Researcher: A loop glutamine stands out at this largely nonpolar site on the DUF3168 domain-containing protein from Nocardioides simplex.

The target sequence is: MVDERVHRDVIVGLLTAAGLVDSAAKPIVFDYGNVPGADGNAGTLPPIHLLLTVERRAAGVFRAGRAGVSGWRITLRGVGRTVDEARWALNKATGALDEQNLLIGGKTSTPVTFNISQAISKDDGRFSGLVAWTYAL

The starting minibinder, 74 residues long, is: SLERFSEDELRRGEEIARRFAERIGLSPEAQADFLASQGGRLDRVRRAGADRPPSAETLRILREMFSNMDAALQ

Predicted structure:
Amino acid sequence: MVDERVHRDVIVGLLTAAGLVDSAAKPIVFDYGNVPGADGNAGTLPPIHLLLTVERRAAGVFRAGRAGVSGWRITLRGVGRTVDEARWALNKATGALDEQNLLIGGKTSTPVTFNISQAISKDDGRFSGLVAWTYAL
Amino acid sequence: SLERFSEDELRRGEEIARRFAERIGLSPEAQADFLASQGGRLDRVRRAGADRPPSAETLRILREMFSNMDAALQ
Repeated sequence: MVDERVHRDVIVGLLTAAGLVDSAAKPIVFDYGNVPGADGNAGTLPPIHLLLTVERRAAGVFRAGRAGVSGWRITLRGVGRTVDEARWALNKATGALDEQNLLIGGKTSTPVTFNISQAISKDDGRFSGLVAWTYAL
Repeated sequence: SLERFSEDELRRGEEIARRFAERIGLSPEAQADFLASQGGRLDRVRRAGADRPPSAETLRILREMFSNMDAALQ
């Protein structure tokens, strides 16, 4: 079963549709297995980008759920050359995801709901922040 | 609400989303689920007007997403 990969791909599609592309309309959202210039991947990270993780949550979040329903977390790190660039990226992502239902494999998720954030700060010469959401599916 | 999509806009938006999912190379399984997710969002806007009209921000975001996808197809 490749459930995490389908979840990831749907979410990348939604984020790309929200306008998270560069001036040449190339995607700027990458999951960690596909980061340009890392781990043998070709290319260079664009100056504005987002790093995506979609993962099934630990079993503890399952204790009150219905049978066959899992907890999921979407984590995005938005990066820019300035605070405003990182904020732009995270705001676009929020518009695409916040309070939306995902329909995957014939099932409808609970609304994608804000989980946690880290304020934008300077890190290694760049500005980045983090937002995470959860859903059940 | 006084602000909502016409039926022609909704039909066109669904066609744009289908072509977009193919263009960005989603697997067939992910294409179906992407379209279902976008279709559900559009259906909520279509039905919300009777009881609780969508916000101006919601409509703006959806129109922006269609515009982005349409531009990517050009």

How are its variants compared?

Modeller: Each is set against the parent sequence, the best design up to that point. The complexes are predicted structures, and every effect on binding is computed from them rather than measured.

Researcher: Binder Asp33, in helix 2, rests against target Ile104 and hydrogen-bonds to the Gly105 backbone. What does D33V do?

Modeller: It is expected to reduce affinity greatly, and no reliable binding pose emerges. Valine's side chain cannot make that hydrogen bond, which may matter in this sequence.

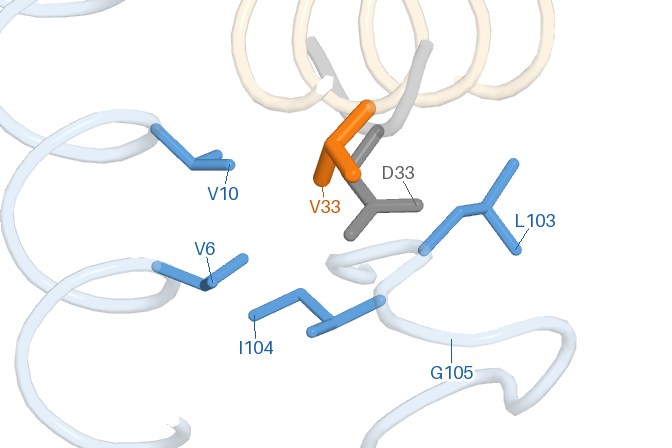
D33V near target Ile104 and Gly105, with the old side chain gray, the new one orange and target residues blue. Throughout, dashed lines are the polar contacts of just the one model drawn; only those that persist from model to model count as bonds in the text.

Researcher: What about G40R, at a helix 2 glycine with no steady target contact?

Modeller: That variant comes out far behind in the prediction. Its placement is uncertain, so the contacts offer no explanation.

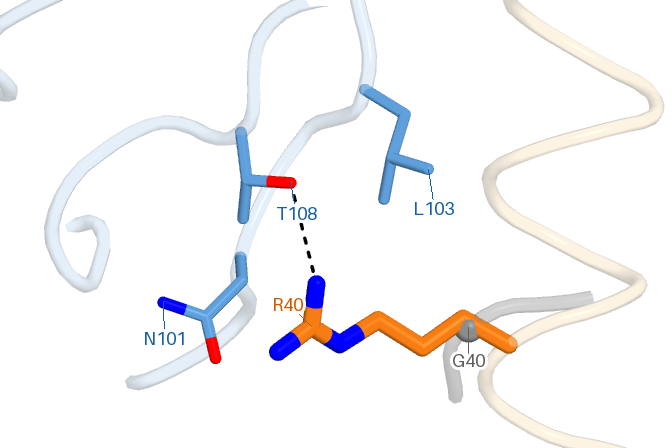
G40R with target Asn101, Leu103 and Thr108.

Researcher: D33V+Q38F replaces both the aspartate contacting target Ile104 and Gly105 and a helix 2 glutamine lying against target Leu14. How does it fare?

Modeller: The pair is computed to be favorable and becomes the parent sequence. Val33 sits against target Val10 and Ile104, a plausible hydrophobic match, while Phe38 only grazes Leu14. Binder Ser37 gains contact with target Leu102, and binder Arg60 nears the like-charged target Lys92. Q38F makes the difference when Val33 is present, though its slight contact does not explain why.

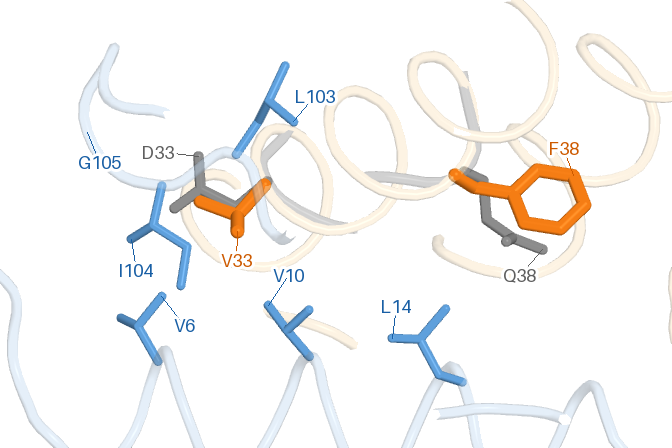
D33V+Q38F with target Val10, Leu14 and Ile104.

Researcher: Binder Ser37 now touches target Leu102 and hydrogen-bonds to the Leu103 backbone. What happens with S37D?

Modeller: The binder is much less likely to bind, by the model, and has no dependable pose. A carboxylate is probably costly to bury beside those leucines.

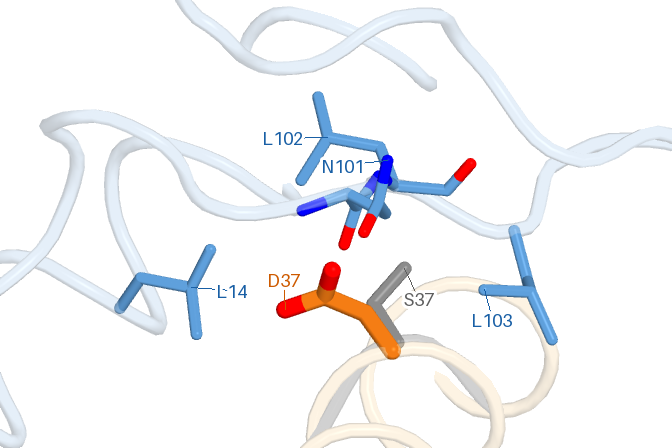
S37D overlaid on the parent pose, near target Leu102 and Leu103.

Researcher: And R41H+N68Y? Binder Arg41, in helix 2, hydrogen-bonds to target Gln100 and the Ala96 backbone. Binder Asn68, in helix 3, bonds to the backbone of target Ala17 and Ala18 and touches Gly19.

Modeller: Together they are computed to be strongly unfavorable, leaving the complex poorly defined. Both sets of hydrogen bonds may be lost, and neither mutation can be singled out.

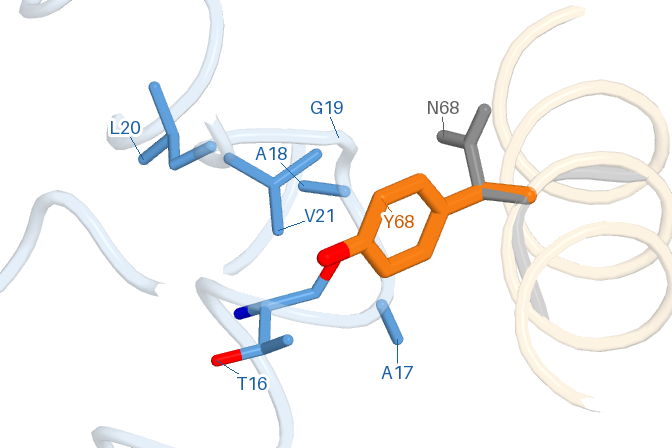
N68Y overlaid on the parent pose, near target Ala17, Ala18 and Gly19.

Researcher: Binder Gly39, in helix 2, makes no consistent contact. What follows from G39S?

Modeller: Affinity is expected to fall sharply. Serine makes no steady contact either, and binder Ser37 loses its packing against target Leu102. The added side chain might shift how the helix sits.

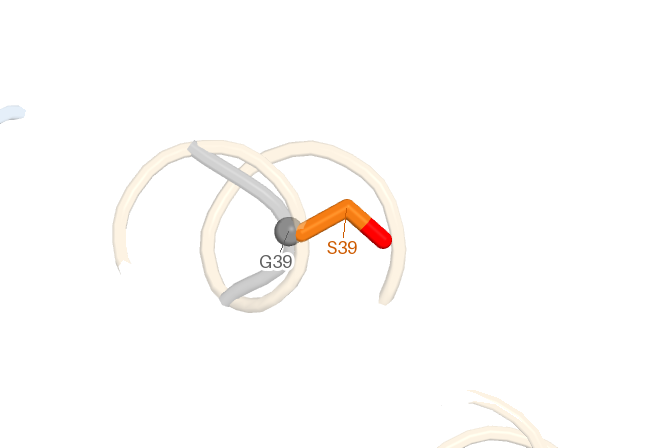
G39S, with no target residue close enough to draw.

Researcher: In helix 1, binder Phe20 lies against target Thr16 and Ala17. How does F20Q compare?

Modeller: It falls far behind in the prediction, with no trustworthy pose. A flexible, polar glutamine probably covers this patch of target helix less well than a flat, nonpolar ring.

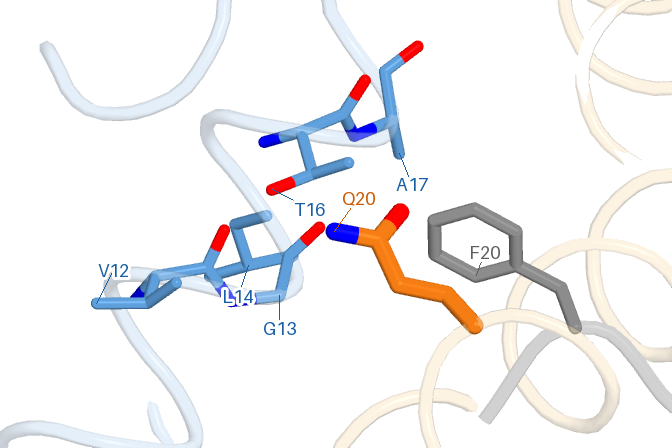
F20Q overlaid on the parent pose, near target Thr16 and Ala17.

Researcher: Binder Val33 meets target Val10 and Ile104, and binder Phe34 covers target Gly13 and Leu14. What of V33I+F34M?

Modeller: By the model, this variant is far less likely to bind, and its position is unresolved. Both residues stay hydrophobic, so shape may matter, although either mutation could be responsible.

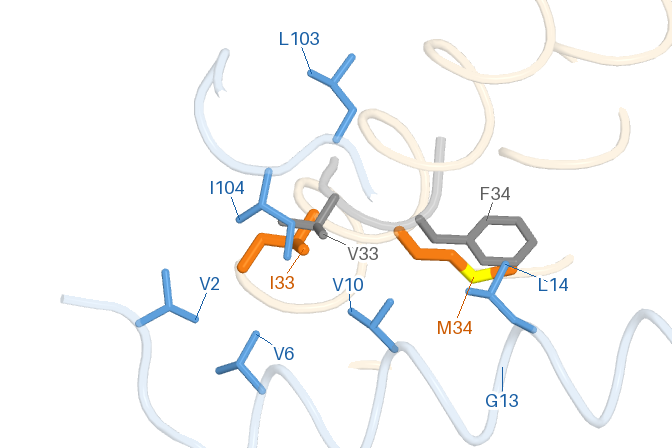
V33I+F34M with target Val10, Gly13, Leu14 and Ile104.

Researcher: Binder Arg44, in helix 2, just brushes target Glu99 and Asn101. What does R44N give?

Modeller: It is expected to reduce affinity. Asn44 only skims target Asn101. Binder Val33 picks up target Val6 and binder Arg60 is no longer near target Lys92, but binder Ser37 loses target Leu102 and binder Arg41 loses its hydrogen bond to target Gln100. Those indirect losses may outweigh the gains.

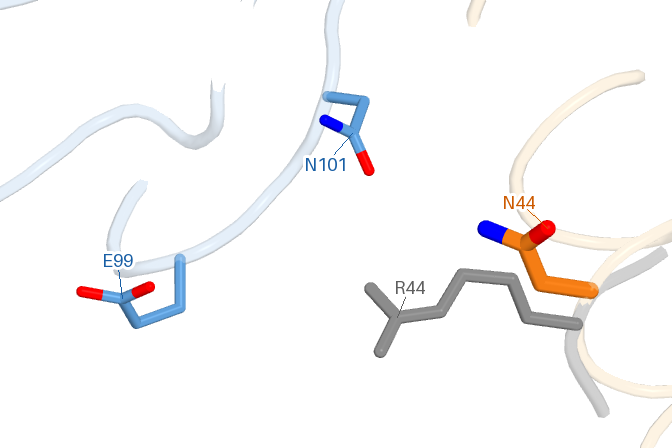
R44N with target Glu99 and Asn101.

Researcher: F34T+R44K changes that same lightly contacting arginine, plus the ring over target Gly13 and Leu14. What is the result?

Modeller: The combination is computed to be highly unfavorable, with no clear docking arrangement. Threonine may be too small to cover the surface a glycine leaves open, but its effect cannot be separated from the lysine's.

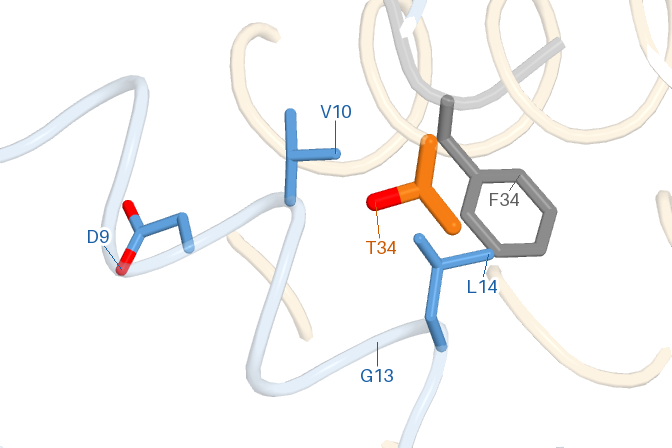
F34T with target Val10, Gly13 and Leu14.

Researcher: How about A36I+R41Y? Binder Ala36, in helix 2, touches target Leu103, while binder Arg41 bonds to target Ala96 and Gln100.

Modeller: This pair comes out far behind in the prediction and cannot be placed reliably. Crowding by isoleucine, loss of arginine's hydrogen bonds, or both could account for it.

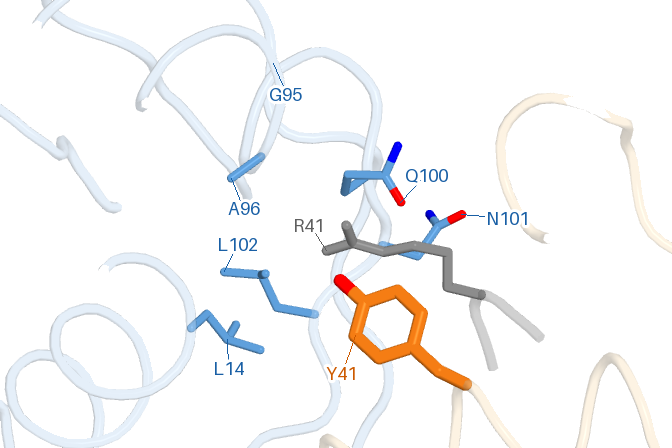
R41Y with target Gly95, Ala96 and Gln100.

Researcher: F20H swaps the ring lying on target Thr16 and Ala17. What does it do?

Modeller: A large drop in affinity is expected. Yet His20 keeps both contacts and hydrogen-bonds to target Thr16 and the Gly13 backbone. Binder Arg23 also bonds to the backbone of target Ala25, and binder Val33 reaches target Val6. These contacts do not explain the drop; perhaps the new bonds fail to repay the cost of stripping water from a polar ring.

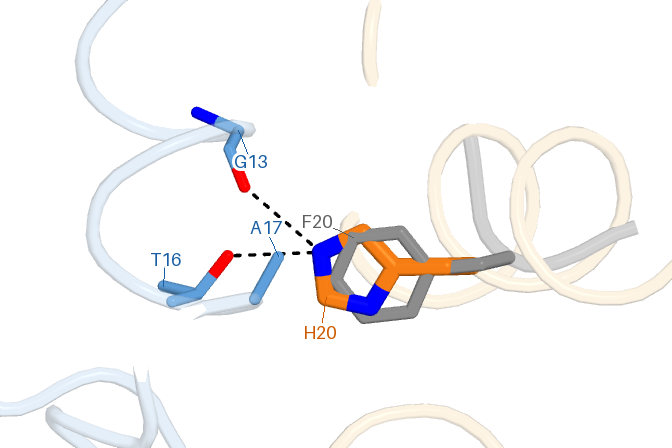
F20H with target Gly13, Thr16 and Ala17.

Researcher: R41T+E64D changes the arginine bonded to target Ala96 and Gln100, and a helix 3 glutamate salt-bridged to target Lys92. Where does that land?

Modeller: Far behind the parent sequence in the prediction, without a settled pose. Both side chains are shorter and may not reach their partners, though their separate effects are unknown.

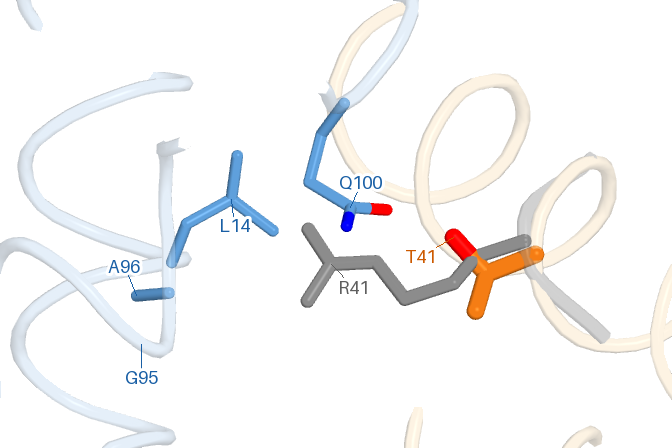
R41T overlaid on the parent pose, near target Ala96 and Gln100.

Researcher: Binder Gly40 still has no steady contact. What does G40R do in the parent sequence carrying D33V+Q38F?

Modeller: Here it is expected to enhance affinity, and it is carried forward. Arg40 hydrogen-bonds to target Asn101 and lies against Asn101, Leu103 and Thr108. Its long stem and polar tip seem suited to this mixed loop surface. Since the same mutation is computed to be strongly unfavorable in the starting design, the earlier pair may seat helix 2 so that arginine can engage the loop.

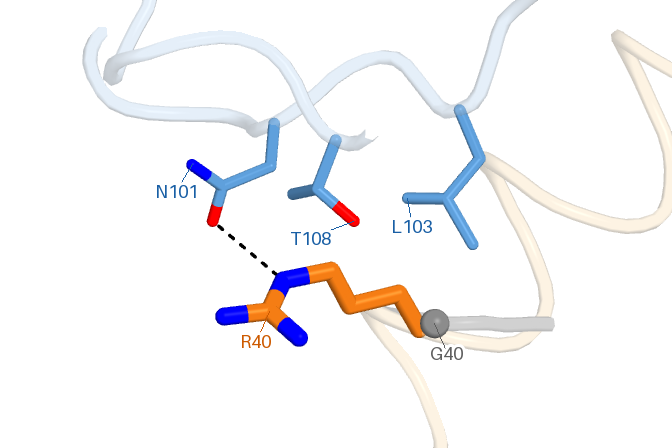
G40R with target Asn101, Leu103 and Thr108.

Researcher: And L59V, at a helix 3 leucine with no regular target contact?

Modeller: That is computed to be very unfavorable. Val59 also lacks a steady contact, while binder Val33 gains target Val6. The interface does not explain the result; a smaller, beta-branched residue might weaken the binder's own fold.

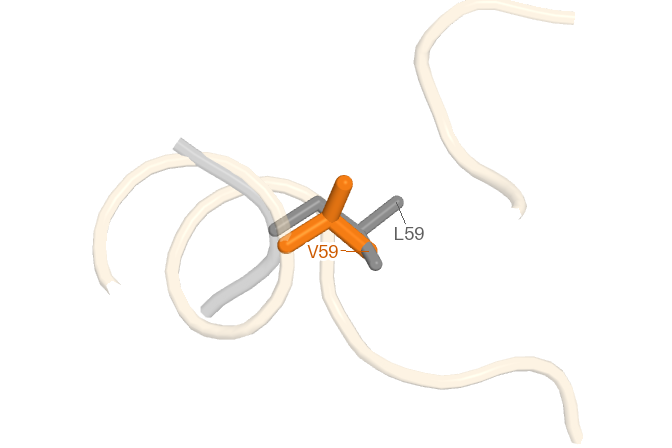
L59V, with no target residue near enough to show.

Researcher: Binder Arg41 now hydrogen-bonds to the backbone of target Gly95 and Ala96, and both bonds to and leans on Gln100. What happens with R41V?

Modeller: Binding becomes much less likely, by the model, and no convincing pose remains. Valine is short and has no side-chain donors, so it presumably gives up that network.

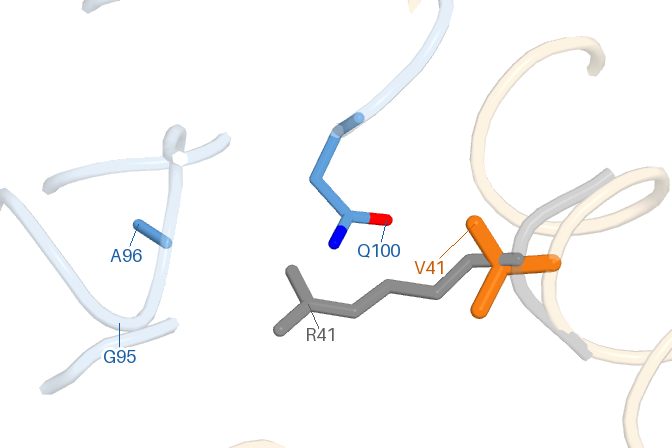
R41V overlaid on the parent pose, near target Gly95, Ala96 and Gln100.

Researcher: What about R41L, replacing the same arginine at target Gly95, Ala96 and Gln100?

Modeller: It too is expected to reduce affinity greatly, with the binder's placement in doubt. Extra hydrophobic bulk apparently cannot stand in for arginine's hydrogen bonds.

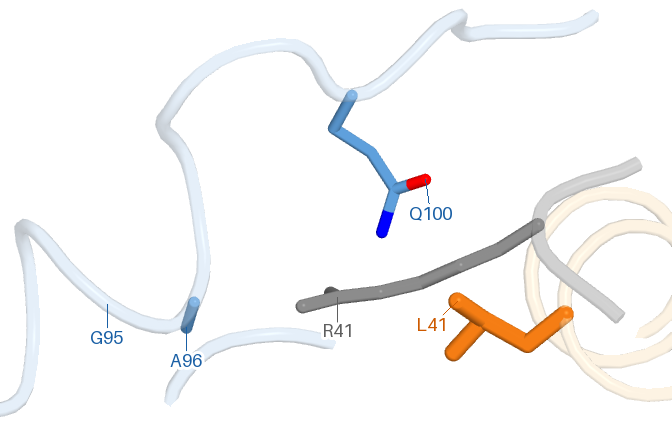
R41L with target Gly95, Ala96 and Gln100.

Researcher: Which design is best overall?

Modeller: D33V+Q38F+G40R, which comes out far ahead of the start in the prediction and has a confidently modelled interface.

Its sequence is: SLERFSEDELRRGEEIARRFAERIGLSPEAQAVFLASFGRRLDRVRRAGADRPPSAETLRILREMFSNMDAALQ

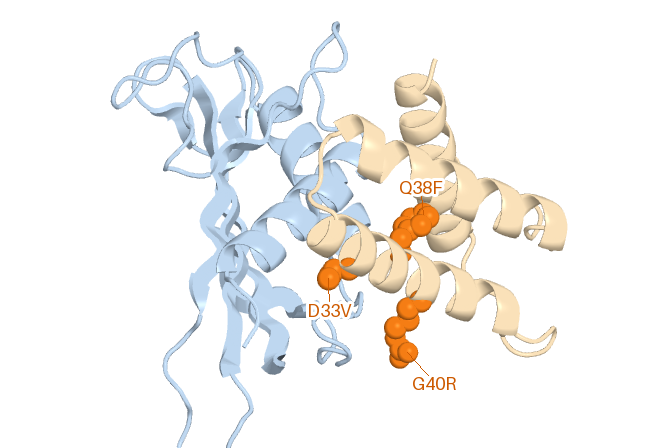
The whole final complex, with the target pale blue, the binder pale orange and side chains that differ from the start as orange spheres.

Researcher: What does this target want from a binder?

Modeller: The predictions favor nonpolar cover for the target helix running through Val10 to Ala17. That comes from binder Phe20, where both polar replacements fall far behind, and from Val33 and Phe34. Val33 is favored together with Phe38 but not alone, and the evidence for Phe34 comes only from paired mutations.

Along the target loop, they favor well-placed hydrogen bonds: a small, neutral binder Ser37 at the target Leu103 backbone, binder Arg41 at target Gly95, Ala96 and Gln100, and binder Arg40 and Arg44 at target Asn101. Arg40 is favored once D33V+Q38F is present. Binder Glu64 and Asn68 add a salt bridge and backbone hydrogen bonds, though neither is changed alone.

The predictions argue against a negative charge at binder position 37 and against replacing Arg41. They also favor keeping binder Gly39 and Leu59, even though neither steadily touches the target.